Side-chain swaps in an antibody Fv against a cupin domain protein

The starting design is an antibody Fv that sits across several strands and the adjoining loops of a cupin domain-containing protein from Chloroflexota. All structures and changes in binding described here are computed, and none is measured.

Target: MTPILYPNWKEKVVFSAAGPQPQTLVETDKFKAVLVGLEAGQKIPQHPAPIAVYHFLEGTGWMIVNGERFAVAPGVTVVAPHGAKRGVEAETRIAFLGVHGSSGQ

Starting design: VH: EVQLQESGPGLVKPSETLSLTCTVSGFSISSNSVSWVRQPPGKGLEWLGVMFSDDDPYYNSVFKSRLTISKDNSKNQVSLKLSSVTAADTAVYYCARLRLADPKWIYWGQGTLVTVSS VL: DIVLTQSPDSLAVSLGERATINCRASESASVARLDALHWFQQKPGQPPKLLIYRASNRASGIPDRFSGSGSRTDFTLTISSLQAEDVAVYYCHQVLKPPQTFGGGTKVEIK

In silico complex, binder last:
Amino acid sequence: MTPILYPNWKEKVVFSAAGPQPQTLVETDKFKAVLVGLEAGQKIPQHPAPIAVYHFLEGTGWMIVNGERFAVAPGVTVVAPHGAKRGVEAETRIAFLGVHGSSGQ
Amino acid sequence: EVQLQESGPGLVKPSETLSLTCTVSGFSISSNSVSWVRQPPGKGLEWLGVMFSDDDPYYNSVFKSRLTISKDNSKNQVSLKLSSVTAADTAVYYCARLRLADPKWIYWGQGTLVTVSS
Amino acid sequence: DIVLTQSPDSLAVSLGERATINCRASESASVARLDALHWFQQKPGQPPKLLIYRASNRASGIPDRFSGSGSRTDFTLTISSLQAEDVAVYYCHQVLKPPQTFGGGTKVEIK
């Protein structure tokens, strides 16, 4: 695999009035990394997924993990366990980096 | 223009259910939360609960056994029910939009007095 | 639950003098650089009015004599030169996590 440089996450992230548009940075058989943008008032409904790390780059809002709400802002990191339902609600425009394990365990 | 307006009976008998409606204009409750706050005469503000935009209410544990918050997204309304009321539930009831970040989205209703009396 | 304790409960200040109100949180009301604490002013018969948001930012139309400071567990509202129209009850309010609690209030009066 050749190294990949993303010099500015702001140039990669996509914000859309139609809803969140995840932008894949890398996907392997072990993990996937995405940049996700949400406009103010948009949300990612709670859904189960593999273990993941979410690092918030811009904006404020909520991350929900198994019904528990965590306030998020730039610099906040949330770890969602494997199988936990997680979602995001944007109060302002939000951008985050998500890294999650493969669904194969 | 953003407005929140509380409505409902101003007098409720003891042991009965207090029922209020917050009618919202200027923003959608399907993408914004709405909180209920009350203030007994001469006392401080008490946070009762919130209806989040994902239709998931959260209740103050002090009131949880008696409190129901519900919403009708099509009417842009959030409702409050408090059962088994006593004189201690006499208060001005507010609905409000209380936010983490942006102050231009923090709004209060005018409040409605509910008196619990026989 | 994050319990907010305001001090003092009441405060009498001469016109033109400084009024200082403290709010202490039982656990952090901040995450990263987000101070999720607001200050409201309430006059009789009115709903609360936003003065300061996110600990230190003046809301639109609020005079420069109002300022807020602090982070995490200790927050302060200062009125640098009290005016007659500042007679009110002041509340701190945390929005970091539910239940989104209020402080007990501080009544400010003219001495």

Binder residues are marked HC (heavy chain) or LC (light chain) and numbered sequentially along each chain; unmarked residues belong to the target. In CDR-H3, HC Leu100 lies against Gly61, Trp62, Ala71 and Glu91, while HC Arg99 forms a salt bridge with Glu91. In CDR-H2, HC Phe52 and HC Asp54 meet Arg69. The light chain adds nonpolar contacts with Thr60, Trp62, Ala71, Ala73 and Val76.

Round 1 makes LC A32G in CDR-L1, and predicted affinity decreases. The alanine only grazes Pro74 and Val76, and glycine brushes these and Gly75. Neighboring LC Arg33 gains a backbone hydrogen bond to Pro74, so the contacts do not explain the decline.

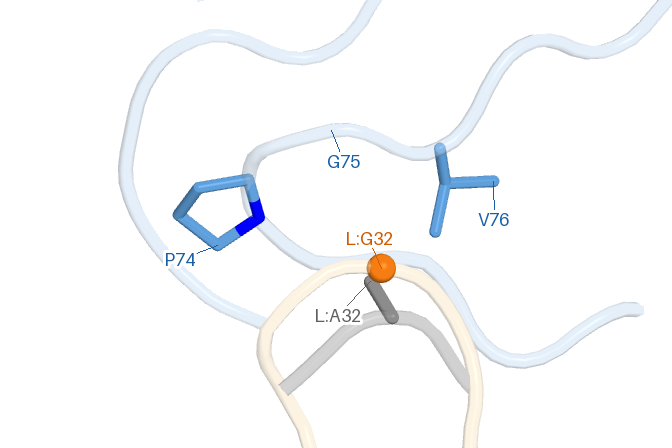
LC A32G near Pro74, Gly75 and Val76, with the old side chain gray, the new one orange and target residues blue. Only one of the repeated predictions is pictured each time, with dashes for its possible hydrogen bonds; only those that persist from model to model count as bonds in the text.

In round 2, HC L100N ranks far lower. The leucine covered the patch around Gly61, Trp62 and Ala71, and with asparagine the binder cannot be placed reliably. A polar amide is probably a poor match for this largely nonpolar surface.

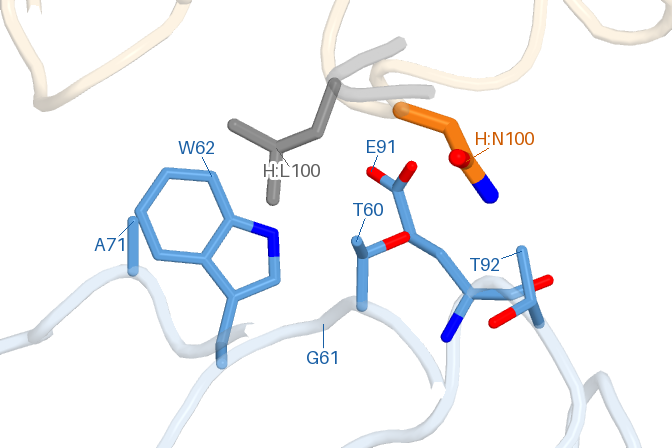
HC L100N laid onto the earlier pose, near Gly61, Trp62, Ala71 and Glu91.

HC F52L, in round 3, is predicted to destabilize the complex greatly. The phenylalanine rested on Arg69, and the leucine variant has no dependable binding geometry. A flat aromatic face may suit the arginine better than a branched chain does.

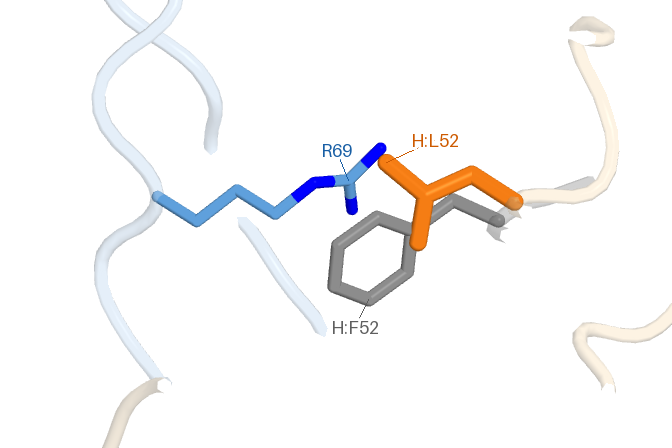
HC F52L laid onto the earlier pose, beside Arg69.

Round 4 combines HC I29V, HC A101S and LC A32G, and computed binding goes down. HC Ser101 keeps the alanine's contact with Thr60 and adds a hydrogen bond to it, while HC position 29 has no lasting contact in either form. The glycine, already disfavored alone, could account for the loss.

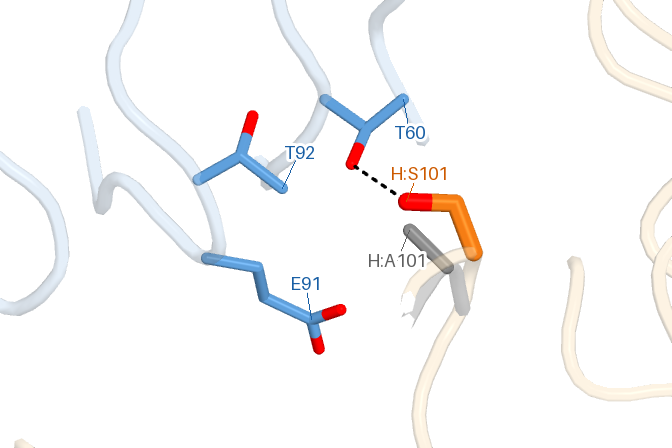
HC A101S beside Thr60, Glu91 and Thr92.

With HC R99G, HC P103G and LC A29V in round 5, the ranking is about unchanged. HC Gly99 gives up the arginine's salt bridge and hydrogen bond to Glu91, and the other two positions make no steady contact before or after. The salt bridge appears dispensable, although the accompanying swaps could mask a cost.

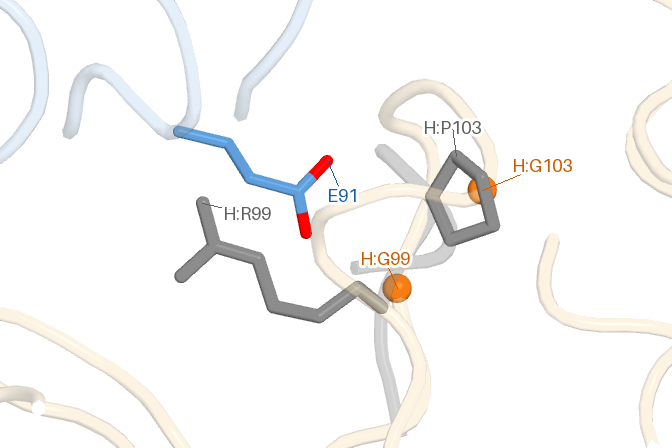
HC R99G and HC P103G with Glu91.

Round 6 pairs HC L100I with LC L34Y and is strongly disfavored by the calculation. HC Leu100 occupied the Trp62 patch and LC Leu34 touched Thr60 and Ala73. The variant yields no trustworthy structure, so the effects of the shifted branch point and the larger phenolic ring cannot be separated.

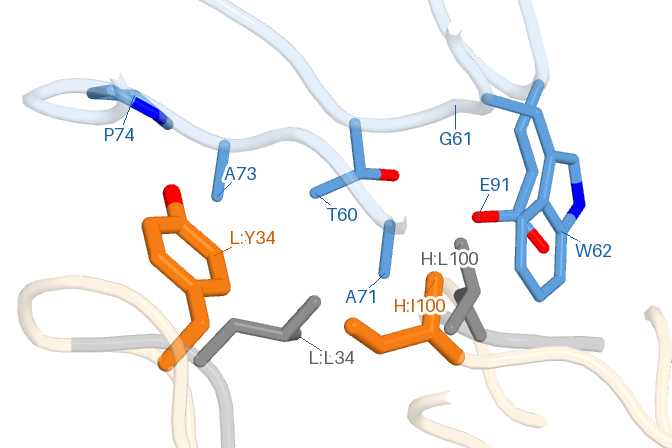
HC L100I and LC L34Y near Thr60, Trp62, Ala71 and Ala73.

In round 7, HC R99A, HC A101L and LC A32G send predicted affinity sharply down. The swaps remove the charge paired with Glu91, enlarge the residue against Thr60 and trim the one near Pro74. No reliable placement emerges to show which matters most.

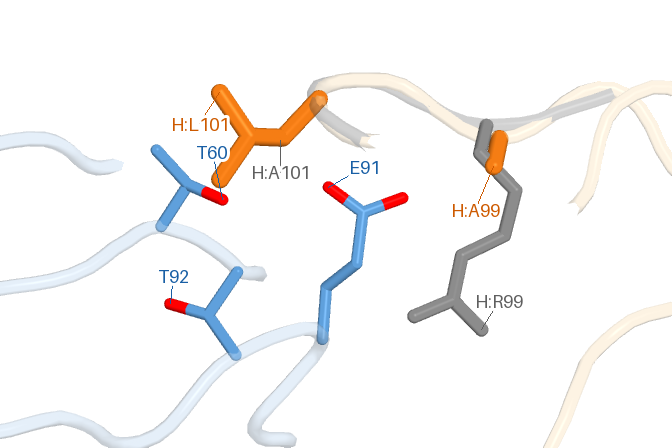
HC A101L and HC R99A near Thr60, Glu91 and Thr92.

Round 8 introduces HC S53N and LC V31M, which together rank far lower. HC Asn53 keeps the backbone hydrogen bond to Lys43 and reaches Glu89, but HC Ser30 loses its own bond to Lys43. LC Met31 retains Val76 and loses Ala71, perhaps because a long, flexible chain fits there less well than compact valine. Neither swap is tested alone.

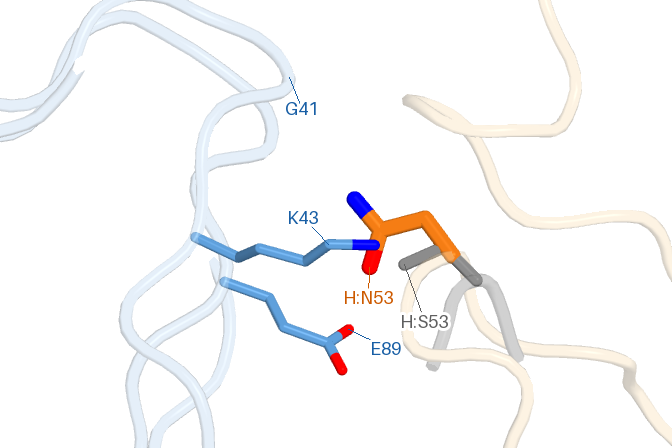
HC S53N beside Gly41, Lys43 and Glu89.

For HC A101Y with LC V95W in round 9, computed binding falls steeply. The alanine sat against Thr60, and the valine, in CDR-L3, just reached Trp62. Two large aromatic rings may crowd the interface, but the modelled complex is too uncertain to confirm this.

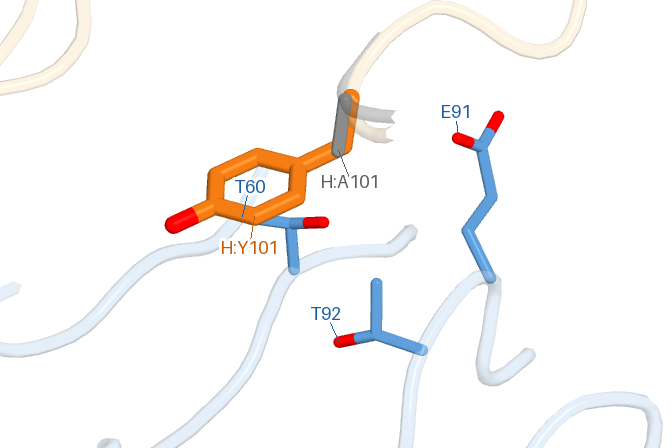
HC A101Y laid onto the earlier pose, near Thr60, Glu91 and Thr92.

Round 10 joins HC R99G to HC L100I, and the pair is predicted to stabilize the complex. The salt bridge to Glu91 disappears. HC Ile100 keeps Gly61, Trp62 and the backbone hydrogen bond to Glu91, trading Ala71 for Thr60. In CDR-H2, HC Phe52 reaches Trp62, HC Asp54 hydrogen-bonds to Gln46 and HC Asp56 pairs with Arg69, while the light chain loses some packing on Thr60 and Ala71. Neither swap brought a gain with its earlier partners, so glycine may give the loop freedom to seat a β-branched neighbor. Both are carried forward in the best design so far.

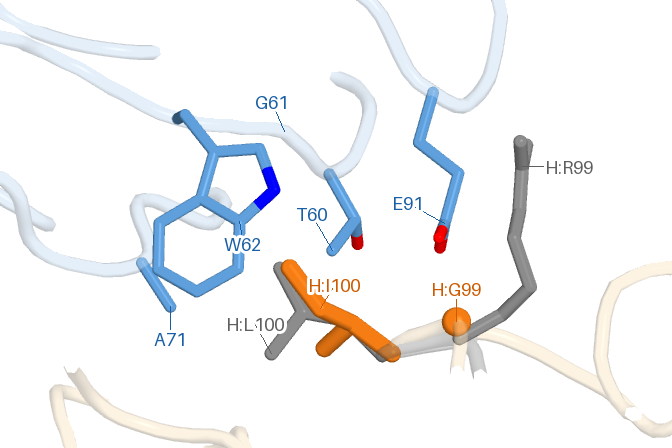
HC L100I and HC R99G with Thr60, Gly61, Trp62, Ala71 and Glu91.

On that background, round 11 tries HC A101G, LC L34F and LC L96N, and predicted affinity decreases greatly. HC Gly101 lacks the methyl group that touched Thr60, though LC Phe34 now reaches that residue, and LC Asn96 preserves a backbone hydrogen bond with Ala71. The bond from HC Asp54 to Gln46 is lost. A second glycine may loosen CDR-H3 too much, but its effect is not isolated.

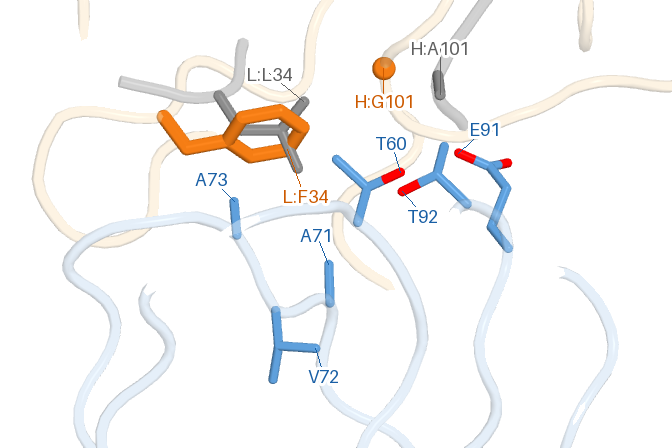
LC L34F and HC A101G near Thr60, Ala73 and Glu91.

HC W105S in round 12 leaves computed binding about level. The tryptophan lay against Glu91, which serine hardly reaches, so that ring contact seems to contribute little here.

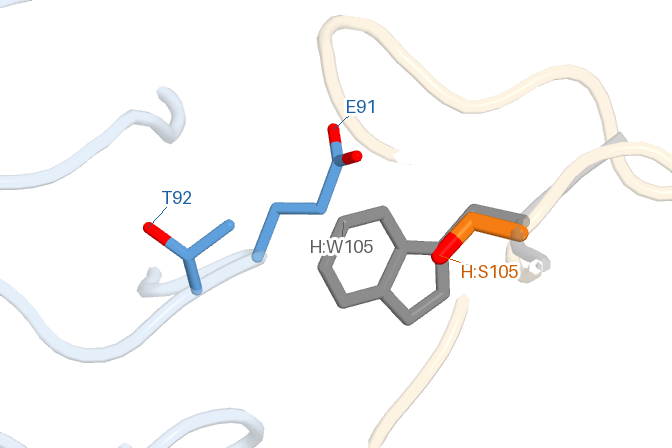
HC W105S beside Glu91 and Thr92.

Round 13 makes LC Q100L in CDR-L3, and the design ranks higher. The glutamine pressed against Trp62, whereas leucine only skims it, so added contact does not explain the gain. Removing a polar amide from the edge of a nonpolar patch may help. The swap is kept.

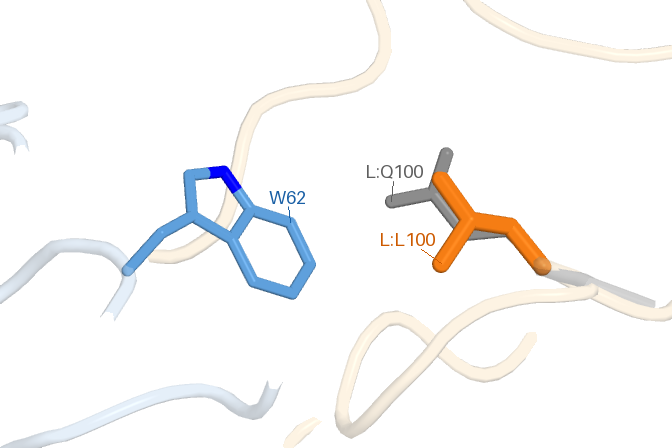
LC Q100L beside Trp62.

In round 14, HC A101L, HC W105G and LC L34F make little difference to predicted affinity. HC Leu101 holds the alanine's contacts with Thr60 and Glu91, and LC Phe34 adds Pro74 to Ala73. HC Gly105 leaves the interface, while HC Asp102 gains contact with Glu91 and Thr92. The two larger side chains can apparently be accommodated in this combination, but the set is not adopted.

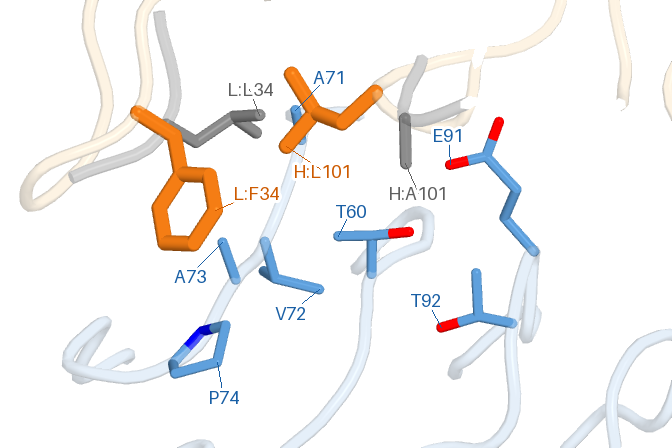
HC A101L and LC L34F near Thr60, Ala73, Pro74 and Glu91.

Round 15 tests HC S31Q in CDR-H1, and it ranks about the same. Serine and glutamine both lie against Gly41, and the longer amide finds no additional partner.

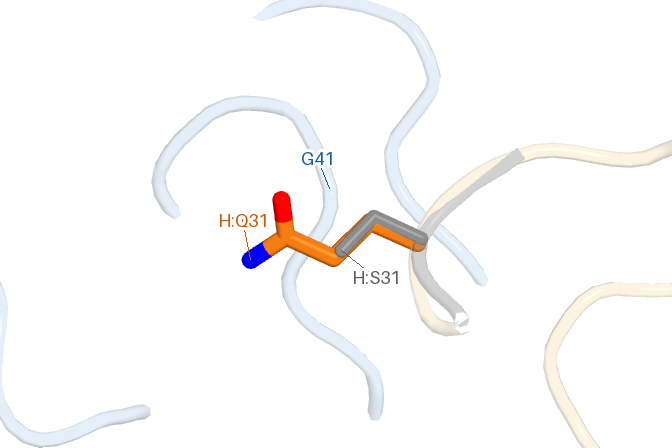
HC S31Q beside Gly41.

Round 16 reshapes CDR-L1 with LC S30L, LC A32G and LC L34S, and computed binding goes up. LC position 30 stays clear of the target, LC Gly32 eases away from Gly75, and LC Ser34 gives up the leucine's contact with Ala73. The unchanged LC Val31 shifts from Val76 onto Ala71, Val72 and Ala73. Smaller neighbors may let it settle along this nonpolar stretch. No single swap can be credited, and LC A32G alone was disfavored in the starting design. All three enter the best design so far.

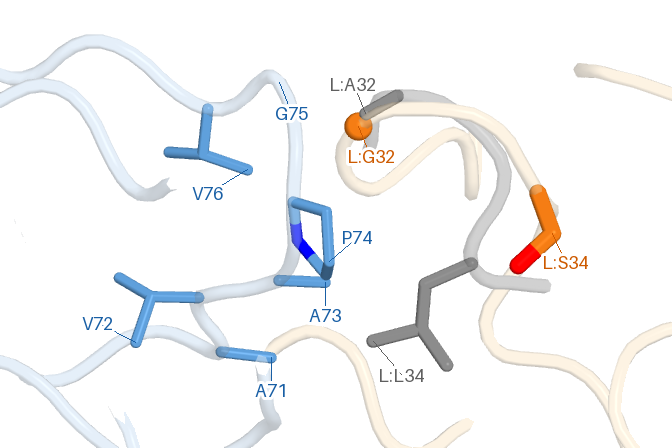
LC A32G and LC L34S along the stretch from Ala71 to Val76.

With HC F52W and HC D56F in round 17, predicted affinity holds roughly steady. Tryptophan contacts Trp62 and Arg69 as phenylalanine did, consistent with a preference for an aromatic ring. HC Phe56 forfeits the salt bridge to Arg69 and only brushes that residue and Gln46. The swaps may each be neutral or may cancel, and neither is kept.

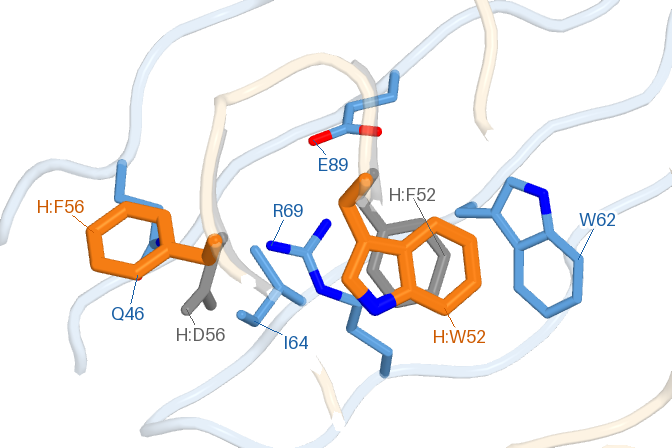
HC F52W and HC D56F near Gln46, Trp62 and Arg69.

Round 18 applies HC I100L, HC W105G and LC V31I, a set disfavored by the calculation. The restored HC Leu100 keeps Thr60 and the backbone bond to Glu91 but loses Gly61, Trp62 and Ala71. HC Gly105 gives up packing on Glu91 and Thr92, while LC Ile31 adds Val76. Poorer coverage of the Trp62 patch is a plausible cause, though the three effects are not separated.

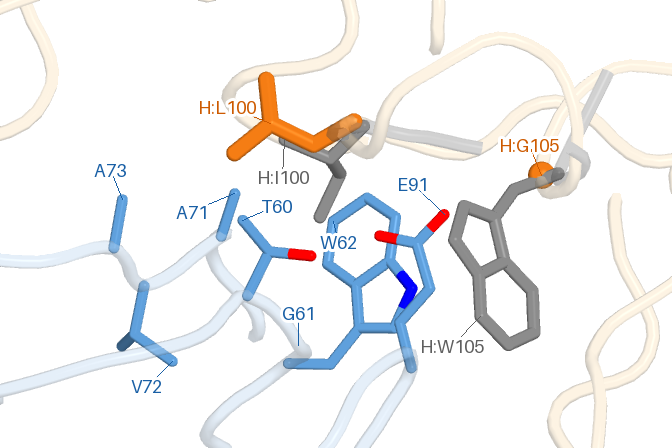
HC I100L and HC W105G near Thr60, Gly61, Trp62, Ala71 and Glu91.

The best design overall comes from round 16 and carries HC R99G, HC L100I, LC S30L, LC A32G, LC L34S and LC Q100L. It ranks far higher than the start, and its interface is predicted with confidence.

Final design: VH: EVQLQESGPGLVKPSETLSLTCTVSGFSISSNSVSWVRQPPGKGLEWLGVMFSDDDPYYNSVFKSRLTISKDNSKNQVSLKLSSVTAADTAVYYCARLGIADPKWIYWGQGTLVTVSS VL: DIVLTQSPDSLAVSLGERATINCRASESALVGRSDALHWFQQKPGQPPKLLIYRASNRASGIPDRFSGSGSRTDFTLTISSLQAEDVAVYYCHQVLKPPLTFGGGTKVEIK

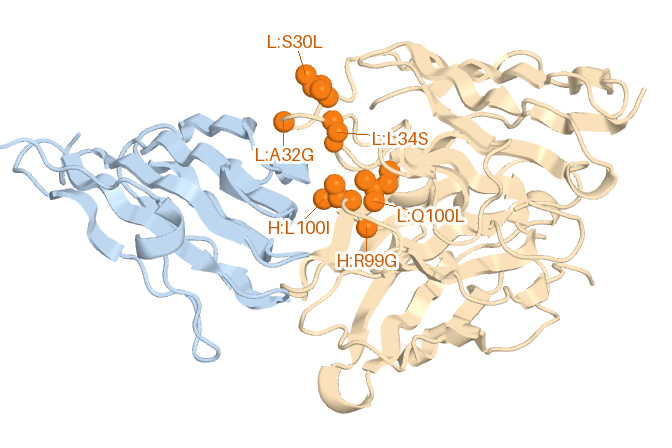
The final complex, with the target pale blue, the binder pale orange and side chains that differ from the start as orange spheres.

Against this target, the predictions favor a branched nonpolar residue at HC position 100 covering Thr60, Gly61, Trp62 and Ala71, with isoleucine beside HC Gly99 the best arrangement tried. Backbone hydrogen bonds from HC positions 100 and 101 hold Glu91 without a salt bridge. Arg69 is best met by an aromatic ring at HC position 52, with HC Asp54 and the apparently replaceable HC Asp56 supplying opposite charge. On the light chain, the favored combination has LC Val31 along Ala71 to Ala73, small residues at LC positions 32 and 34, and leucine at LC position 100.

The clearest things to avoid are a polar amide at HC position 100 and loss of the ring at HC position 52. The calculation also disfavors glycine or tyrosine at HC position 101, methionine at LC position 31 and tyrosine at LC position 34, although each appears only alongside other swaps.